Biochemist: The target is the flagellar biosynthesis repressor FlbT from Rhodospirillales. Its site mixes greasy side chains with acids and lysines, so how does an antibody Fv cover the former without stranding the latter?

The target sequence is MPLIIDLKPGEKLIINGAVLENASSNTKVRVLNDCSILRQKEILSDDDSVTPASRVYFALQCAYIFPSKRAEYLRMYSHYLDSYVMACPSAAILATEISEAVAEGHYYKALKSTRHLLDHENKVLGLLQHAAEAEVEAEAEAEAGVEAGAGGEEPGAAEE

The starting design is VH: EVQLVESGGGLVQPGGSLRLSCAASGFLGFWDQLHWVRQAPGKGLEWVSAIWVRIPNTYYADSVKGRFTISRDNSKNTLYLQMNSLRAEDTAVYYCARSGEIGDSYSTAIDVWGQGTLVTVSS VL: DIQMTQSPSSLSASVGDRVTITCQASQDINDWFNWYQQKPGKAPKLLIYDATSLQTGVPSRFSGSGSGTDFTFTISSLQPEDIATYYCQQNFDTPWTFGQGTKVEIK

Co-folded model of the target and the binder:
């Protein structure tokens, strides 16, 4: 079955490195044979590429869009991905999937797999935040218990 | 967020050259374009030229093709307009401008303007 | 090139009046159409994009309508601070083009 892509007015579509733009009202494009397609909402801007996983994605998208600079962006991608796995070893399987797609020159597949790395990063950051909040609560409870257990002595005014 | 500041305007003789600069502060979007728009004294607005931030394409009004060159220094976040073979009808305030995505729209409009720099072409 | 024909070239109205400006494109430009305000000695300011969408921070007395070739700009109740020249503009194709402007004054 041919792939049908909905495009909003002004929405861009990248096919094999060419950038197309819908200049009309809401429309549909039917893709009749296999090609690599990247949608505008899948492009990360410079100011949205501030996390380790997003830097991997940004480097790969630029390698796809800018053939004349591909080797440069692929070196950046490799550096960022290696750094991510070093910090988060649980991402090793995802990193292998990404690296294999890149080695085969399948950059859209690589970008799709890298979206899973973004999801992994969000989960890790959420777990770290939750653990930090639990530690603050545990410390607050311990301090309250110590103050209650200190018995009627007024806490001394601590000066710096 | 994005602010644009033009410089380089002045008095020049017909046939002369002048280079305008526009310093952008803040982050430009991936699909943004930068523009030069001019306004002759007492007259309306005239679009002059545009360049994409990331795509290597440039566009010119017919009145300036072959005489004006738009360019951008990616490392300095600076837009330029090189104006050669200047004519009296090039006398105008030159605005630097940005077009980018607005709200939920993927289409773009000029939503940031500089304050302009005056170019006077006179004997 | 796409020509934008704006009407009237000037108008004078009282505070509280409804003001209407029209603009016609020389070809179908769908909704790739914007309205700008320029006060004396200042840079232009975007009021309305995509023919009908109000830019953030623009008062609701300003509105736009139309699509294709015929567009209308309305100030529902003219205020003293609305003294300006208003420009229509198409961003459908290069060169991008503006109307000649409409100067709005208070009686």
């Amino acid at each position: 079955m041919p792939l049908i892509i909905d495009l909003k007015p002004g929405e861009k579509l990248i096919i094999n490195g060419a950038v197309l733009e819908n200049a009309s009202s809401n429309t549909k494009v039917r893709v009749l044979n296999d090609c690599s397609i990247l949608r505008q909402k899948e492009i990360l801007s410079d100011d949205d590429s501030v996390t380790p996983a997003s830097r991997v994605y940004f480097a790969l998208q630029c390698a796809y869009i800018f053939p004349s600079k591909r080797a440069e962006y692929l070196r950046m991608y490799s550096h960022y991905l290696d750094s991510y796995v070093m910090a988060c070893p649980s991402a090793a399987i995802l990193a292998t999937e990404i690296s294999e797609a890149v080695a085969e020159g399948h950059y859209y597949k690589a970008l799709k797999s890298t979206r899973h790395l973004l999801d992994h990063e969000n989960k890790v950051l959420g777990l770290l935040q939750h653990a930090a909040e639990a530690e603050v609560e545990a410390e607050a409870e311990a301090e309250a218990g110590v103050e209650a257990g200190a018995g009627g002595e007024e806490p001394g005014a601590a000066e710096e | 967020e994005v602010q644009l500041v033009e410089s380089g305007g002045g008095l020049v003789q017909p046939g002369g050259s002048l280079r305008l600069s526009c310093a952008a502060s803040g982050f430009l979007g991936f699909w943004d374009q930068l523009h030069w728009v001019r306004q002759a004294p007492g007259k309306g607005l005239e679009w002059v030229s545009a360049i994409w931030v990331r795509i290597p394409n440039t566009y010119y009004a017919d009145s300036v093709k072959g005489r004006f060159t738009i360019s951008r220094d990616n490392s300095k976040n600076t837009l330029y307009l090189q104006m050669n073979s200047l004519r009296a009808e090039d006398t105008a305030v030159y605005y630097c401008a940005r077009s980018g995505e607005i709200g939920d729209s993927y289409s773009t409009a000029i939503d940031v303007w500089g304050q302009g720099t005056l170019v006077t072409v006179s004997s | 090139d796409i020509q934008m024909t704006q009407s009237p070239s000037s108008l004078s109205a009282s505070v509280g009046d409804r003001v209407t400006i029209t603009c016609q494109a020389s070809q179908d430009i769908n909704d790739w159409f914007n309205w700008y305000q320029q006060k004396p000695g200042k840079a232009p300011k975007l009021l309305i994009y995509d023919a009908t969408s109000l830019q953030t921070g623009v008062p609701s007395r300003f509105s736009g309508s139309g699509s294709g070739t015929d567009f209308t700009f309305t100030i529902s109740s003219l205020q003293p601070e609305d003294i300006a020249t208003y420009y229509c503009q198409q961003n459908f194709d290069t060169p991008w083009t503006f109307g000649q402007g409409t100067k709005v004054e208070i009686k």

Structural biologist: Every structure and outcome here is predicted by a model, not measured. Numbering runs sequentially along each chain; H: and L: mark the heavy and light chains, and target residues have no prefix.

Biochemist: The first trial puts serine in place of H:Trp52, aspartate in place of H:Glu101 and arginine in place of H:Tyr106.

Structural biologist: Computed binding goes down sharply, and no reliable pose emerges. Originally, H:Trp52 rests against Lys12, H:Glu101 hydrogen-bonds to Gln40, and H:Tyr106 lies against Lys8, Gly10, Glu11 and Gln40. Losing both rings and shortening the acid may each contribute.

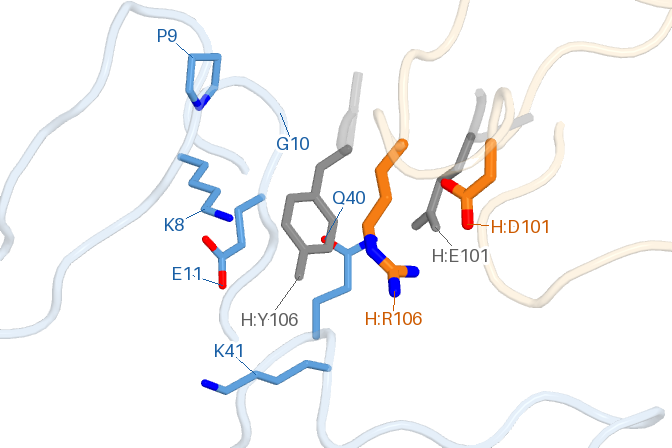
Arginine at H:106 and aspartate at H:101, overlaid on the earlier pose near Lys8 and Gln40, with old side chains gray, new ones orange and target residues blue. In every panel, a dashed line is a polar contact in that particular model; the text goes by what most predictions agree on, which may be fewer bonds.

Biochemist: What about tyrosine in place of H:Phe27, threonine in place of H:Glu101 and asparagine in place of L:Trp32?

Structural biologist: That is expected to be a weaker binder. Tyrosine still meets Asp47, but threonine only grazes Gln40, losing the hydrogen bond. Asparagine keeps the bond to Ala23's backbone without tryptophan's packing on Gly10 and Ala23. New contacts elsewhere apparently don't compensate.

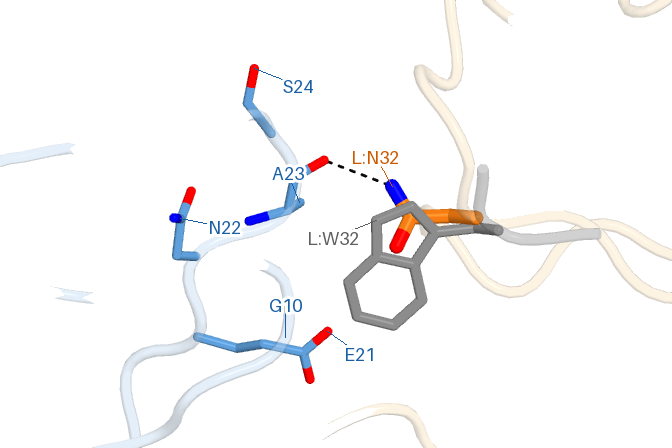
Asparagine at L:32 beside Gly10 and Ala23.

Biochemist: And leucine in place of H:Phe30, histidine in place of H:Tyr106 and aspartate in place of L:Asn30?

Structural biologist: The predicted effect is strongly negative, with placement uncertain. H:Phe30, in CDR-H1, normally covers Ile43, Ser45, Ile65 and Phe66, a largely hydrophobic patch that leucine may fill less well. The other replacements could matter too.

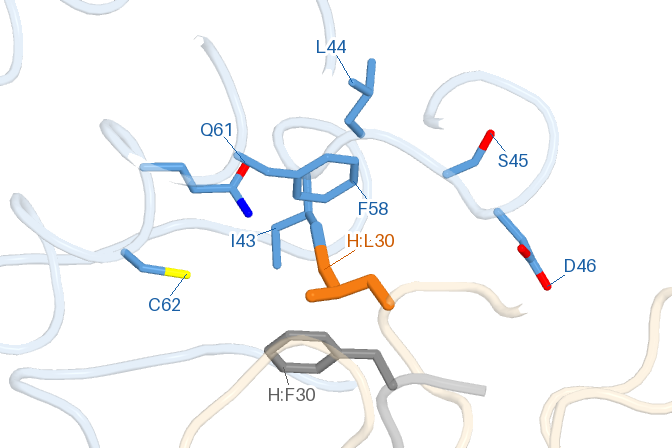
Leucine at H:30 near Ile43 and Ser45.

Biochemist: Suppose we take isoleucine in place of H:Tyr106, again with aspartate in place of L:Asn30.

Structural biologist: It is far inferior by the score, and its pose is unsettled. L:Asn30 only brushes Ser24 and Ser25, so I suspect the lost tyrosine face in CDR-H3, though the added charge remains a possible cause.

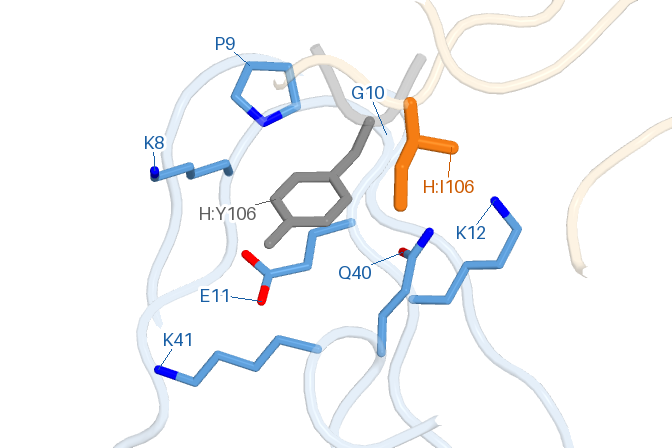
Isoleucine at H:106, overlaid on the earlier pose near Lys8, Glu11 and Gln40.

Biochemist: How does asparagine in place of H:Gly29 fare with tyrosine in place of H:Arg54?

Structural biologist: The pair is predicted to improve binding and becomes the current lead. Asparagine hydrogen-bonds to Ser45, where glycine has no steady contact. In CDR-H2, tyrosine trades arginine's salt bridge with Asp46 for a hydrogen bond and packing, while still meeting Phe58 and Phe66. A hydroxyl-bearing ring plausibly suits an acid beside aromatics, but either replacement could explain the gain.

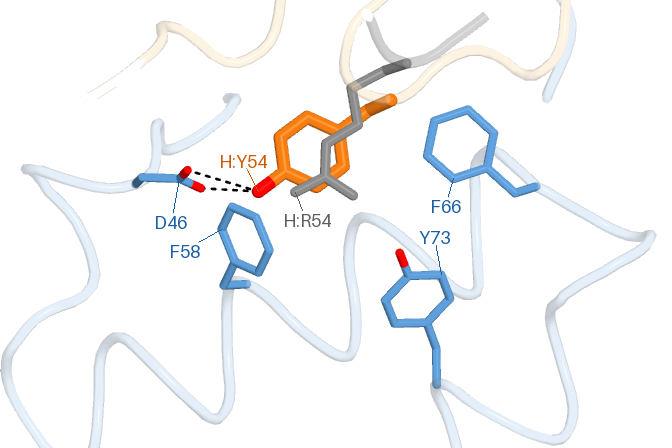
Tyrosine at H:54 among Asp46, Phe58 and Phe66.

Biochemist: Building on that, consider phenylalanine in place of H:Ile55, glutamate in place of H:Gly103 and asparagine in place of H:Thr108.

Structural biologist: Computed binding goes up, and all three carry forward. Isoleucine reaches only Phe66, whereas phenylalanine also covers Val19 and Ile65, presumably burying more hydrophobic surface. The CDR-H3 replacements make no steady contact, but could act indirectly: H:Asp104 gains a backbone hydrogen bond to Lys8. Meanwhile, H:Asn29 lets go of Ser45.

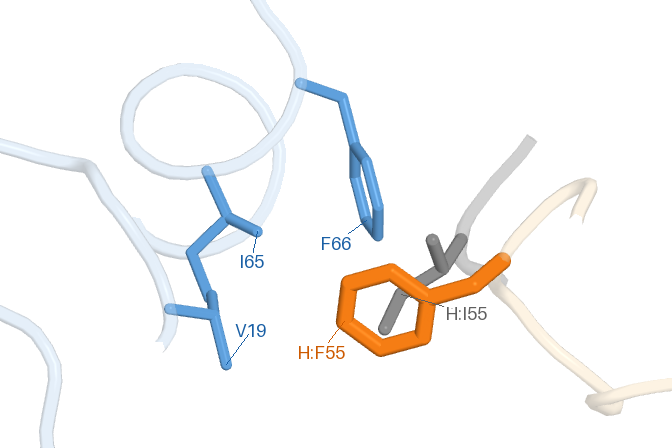
Phenylalanine at H:55 with Val19, Ile65 and Phe66.

Biochemist: What follows from lysine in place of H:Gln33, serine in place of H:Gly100 and methionine in place of L:Trp32?

Structural biologist: The predicted effect is positive, making this the current lead. The local contacts don't explain why: neither heavy-chain position steadily touches the target, and methionine keeps Pro9 while giving up Gly10, Ala23 and a hydrogen bond to Ser24's backbone. However, H:Asn29 now bonds to Asp47's side chain and the backbone of Asp46 and Asp47, as H:Phe27 withdraws. CDR-H1 may be seated better.

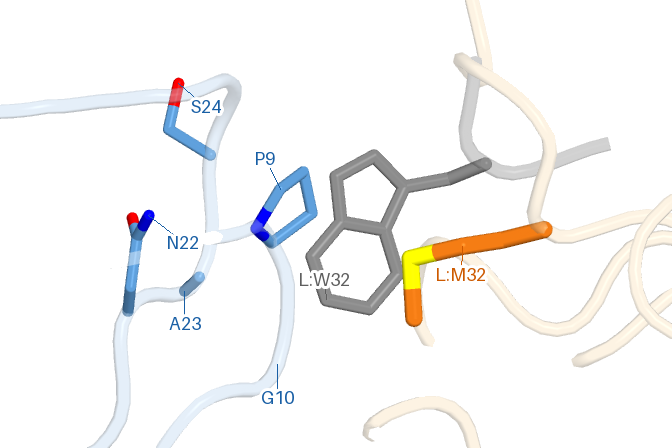
Methionine at L:32 near Pro9, Gly10 and Ser24.

Biochemist: Then take methionine in place of H:Leu28, phenylalanine in place of H:Tyr54 and leucine in place of H:Phe55.

Structural biologist: That is expected to be a much weaker binder. Without the hydroxyl, H:54 keeps Phe58 and Phe66 but loses Asp46. Leucine at H:55 holds Phe66 but misses Val19, and H:28 stays peripheral. H:Asn29 also loses its bonds to Asp46 and Asp47, suggesting a loosened grip on that acidic stretch.

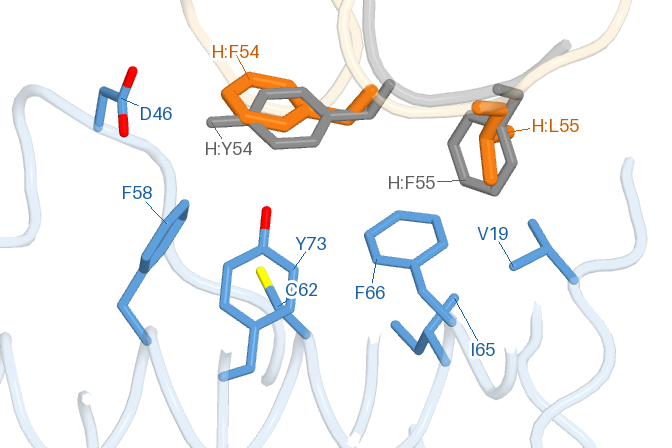
Phenylalanine at H:54 and leucine at H:55 near Val19, Asp46 and Phe66.

Biochemist: What of glutamate in place of H:Phe30, histidine in place of H:Tyr54 and tyrosine in place of H:Phe55?

Structural biologist: They are predicted to impair binding severely, leaving no dependable pose. In the current lead, H:Phe30 nestles among Ile43, Phe58, Cys62, Ile65 and Phe66. Burying a carboxylate there would probably be costly, although both CDR-H2 rings also change.

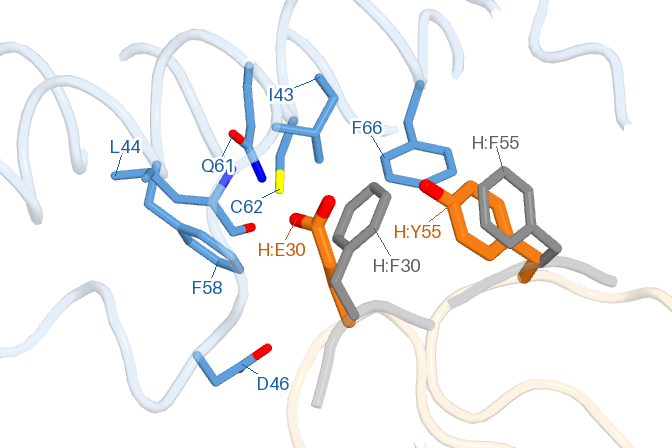
Glutamate at H:30 and tyrosine at H:55, overlaid on the earlier pose near Ile43, Phe58 and Phe66.

Biochemist: And arginine in place of H:Tyr54, with asparagine in place of H:Tyr106?

Structural biologist: Computed binding goes down steeply. Arginine restores the Asp46 salt bridge and bonds to Tyr73, but loses Phe66. Asparagine retains only Glu11 from tyrosine's broad footprint, and H:Glu101 loses the salt bridge it has formed with Lys12. The new polar contacts seem insufficient to offset that.

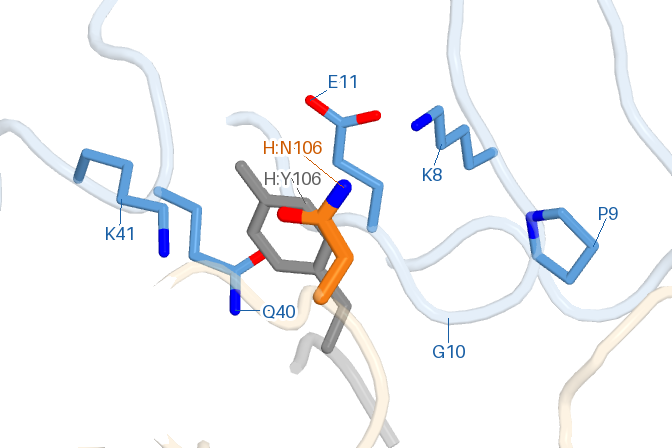
Asparagine at H:106 near Lys8, Glu11 and Gln40.

Biochemist: How about proline in place of H:Trp31 and tyrosine in place of L:Phe92?

Structural biologist: By the score it is greatly inferior, and the model cannot place it confidently. H:Trp31 spans Lys12, Val19, Gln40 and Ile43, whereas L:Phe92, in CDR-L3, meets only Ser24. Proline is the likelier cause, since it removes a broad ring and constrains the backbone.

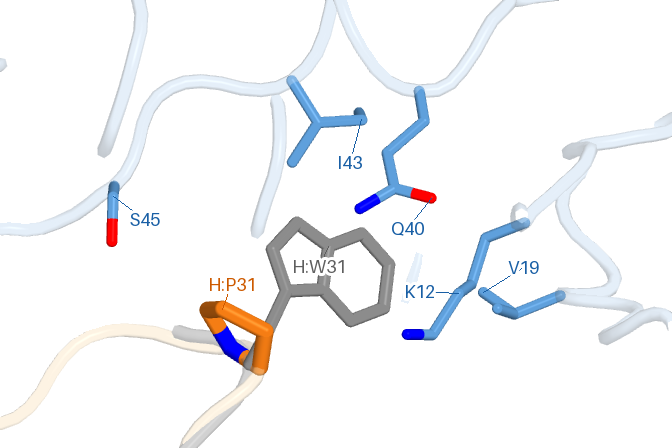
Proline at H:31, overlaid on the earlier pose near Lys12, Val19 and Ile43.

Biochemist: Consider phenylalanine in place of H:Leu28, leucine in place of H:Asn29 and isoleucine in place of L:Phe92.

Structural biologist: The predicted effect is negative and large. Contacts at H:28 and L:92 hardly change. Leucine still touches Ser45, but cannot reproduce the amide's hydrogen bonds to Ser45, Asp46 and Asp47, and H:Phe30 loses its backbone bond to Asp46. This stretch appears to need a polar partner.

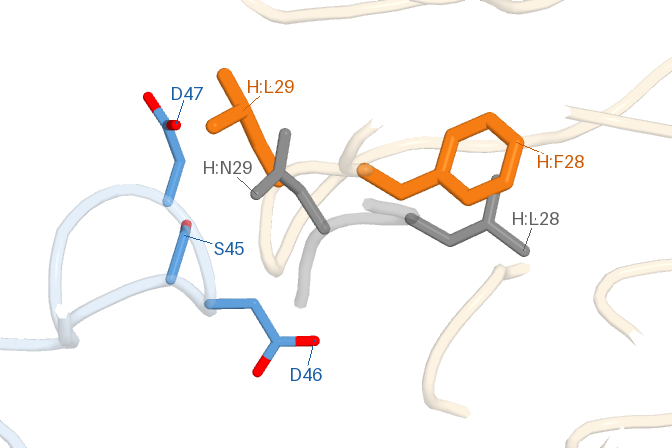
Leucine at H:29 and phenylalanine at H:28 beside Ser45, Asp46 and Asp47.

Biochemist: What happens with isoleucine in place of H:Leu28, glutamine in place of H:Tyr54 and serine in place of L:Asn30?

Structural biologist: Together they are predicted to impair binding. H:28 and L:30 remain marginal. Glutamine merely skims Asp46 and Phe66, losing tyrosine's hydrogen bond and packing, and H:Asn29 loses its bonds to the target backbone. Polarity alone seems inadequate at H:54.

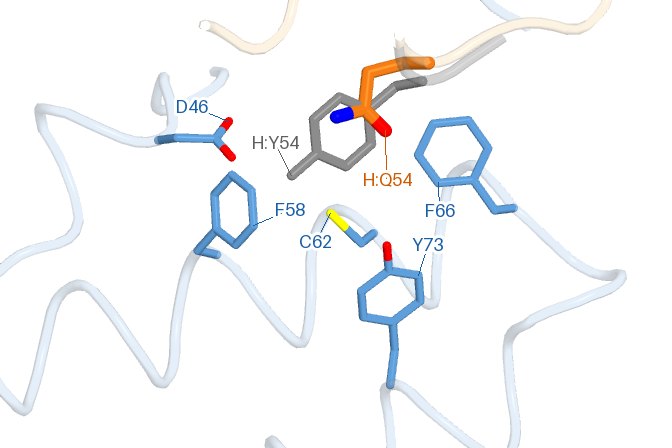
Glutamine at H:54 near Asp46, Phe58 and Phe66.

Biochemist: And histidine in place of H:Phe30, serine in place of H:Tyr106 and alanine in place of L:Asn30?

Structural biologist: A far weaker binder is expected, with no trustworthy pose. Histidine brings polar nitrogens to the hydrophobic patch, and serine is probably too small to span from Lys8 to Gln40. Their effects cannot be separated from each other or from the peripheral alanine.

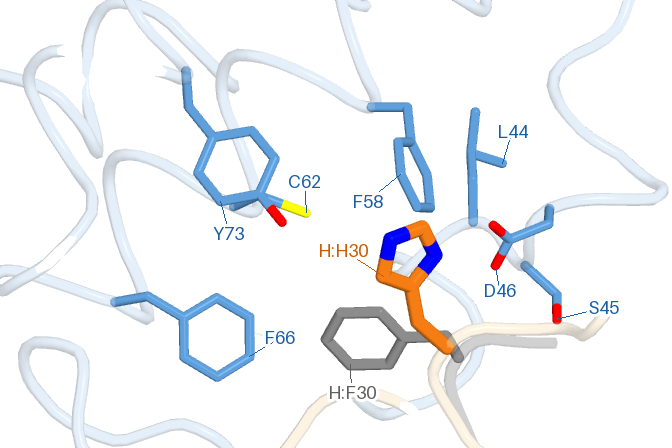
Histidine at H:30, overlaid on the earlier pose near Phe58, Cys62 and Phe66.

Biochemist: What about methionine in place of H:Phe30, tyrosine in place of H:Trp52 and valine in place of L:Met32?

Structural biologist: Computed binding goes a long way down. Tyrosine gains a hydrogen bond to Glu21, which tryptophan only grazes, and valine keeps Pro9. But methionine retains just Phe58 and Phe66, while H:Asn29 and H:Tyr54 lose their bonds to Asp46. Phenylalanine's shape may help position its neighbors.

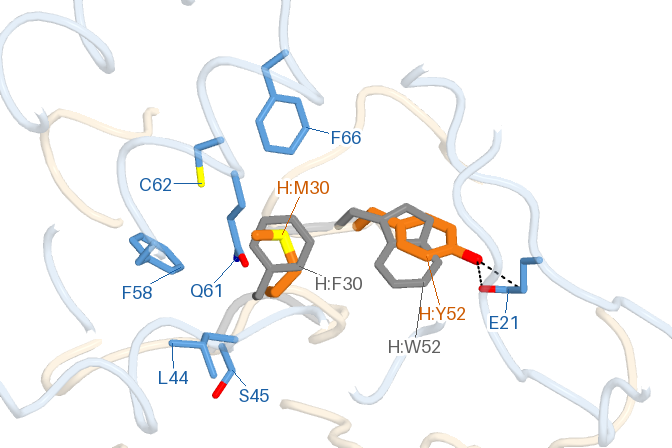
Methionine at H:30 and tyrosine at H:52 near Phe58, Phe66 and Glu21.

Biochemist: Which design comes out best overall?

Structural biologist: The current lead, from the seventh trial, is expected to be a much stronger binder than the start, with a confidently modelled interface. It carries H:Asn29, H:Lys33, H:Tyr54, H:Phe55, H:Ser100, H:Glu103, H:Asn108 and L:Met32.

Its sequence is VH: EVQLVESGGGLVQPGGSLRLSCAASGFLNFWDKLHWVRQAPGKGLEWVSAIWVYFPNTYYADSVKGRFTISRDNSKNTLYLQMNSLRAEDTAVYYCARSSEIEDSYSNAIDVWGQGTLVTVSS VL: DIQMTQSPSSLSASVGDRVTITCQASQDINDMFNWYQQKPGKAPKLLIYDATSLQTGVPSRFSGSGSGTDFTFTISSLQPEDIATYYCQQNFDTPWTFGQGTKVEIK

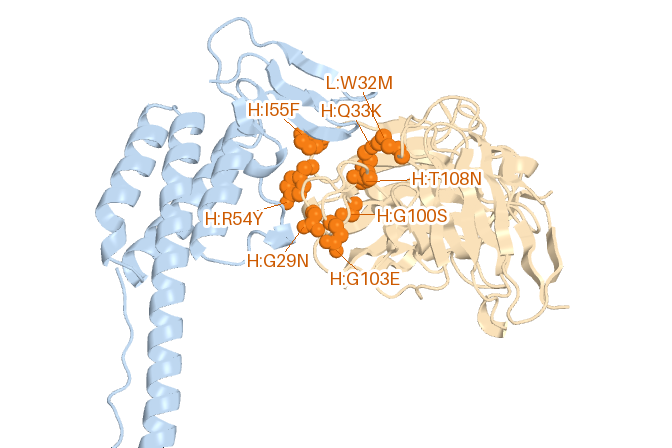
The final complex, with the target pale blue, the binder pale orange and side chains that differ from the start as orange spheres.

Biochemist: So what does this target want?

Structural biologist: The predictions favor aromatic coverage bordered by hydrogen bonds. That means phenylalanine at H:30 and H:55 for the hydrophobic surface around Phe66, tryptophan at H:31 across Lys12 and Ile43, and tyrosine at H:106 over Lys8 and Glu11. Tyrosine at H:54 serves both Asp46 and the nearby rings. An amide at H:29 suits Ser45 through Asp47, and glutamate at H:101 reaches Lys12 and Gln40. The light chain contributes less, and needs no tryptophan at L:32.

Since replacements come in groups, individual credit is inferred. Still, the predictions argue against shrinking those heavy-chain rings, putting charge or polarity at H:30, or removing the groups that hydrogen-bond around Asp46.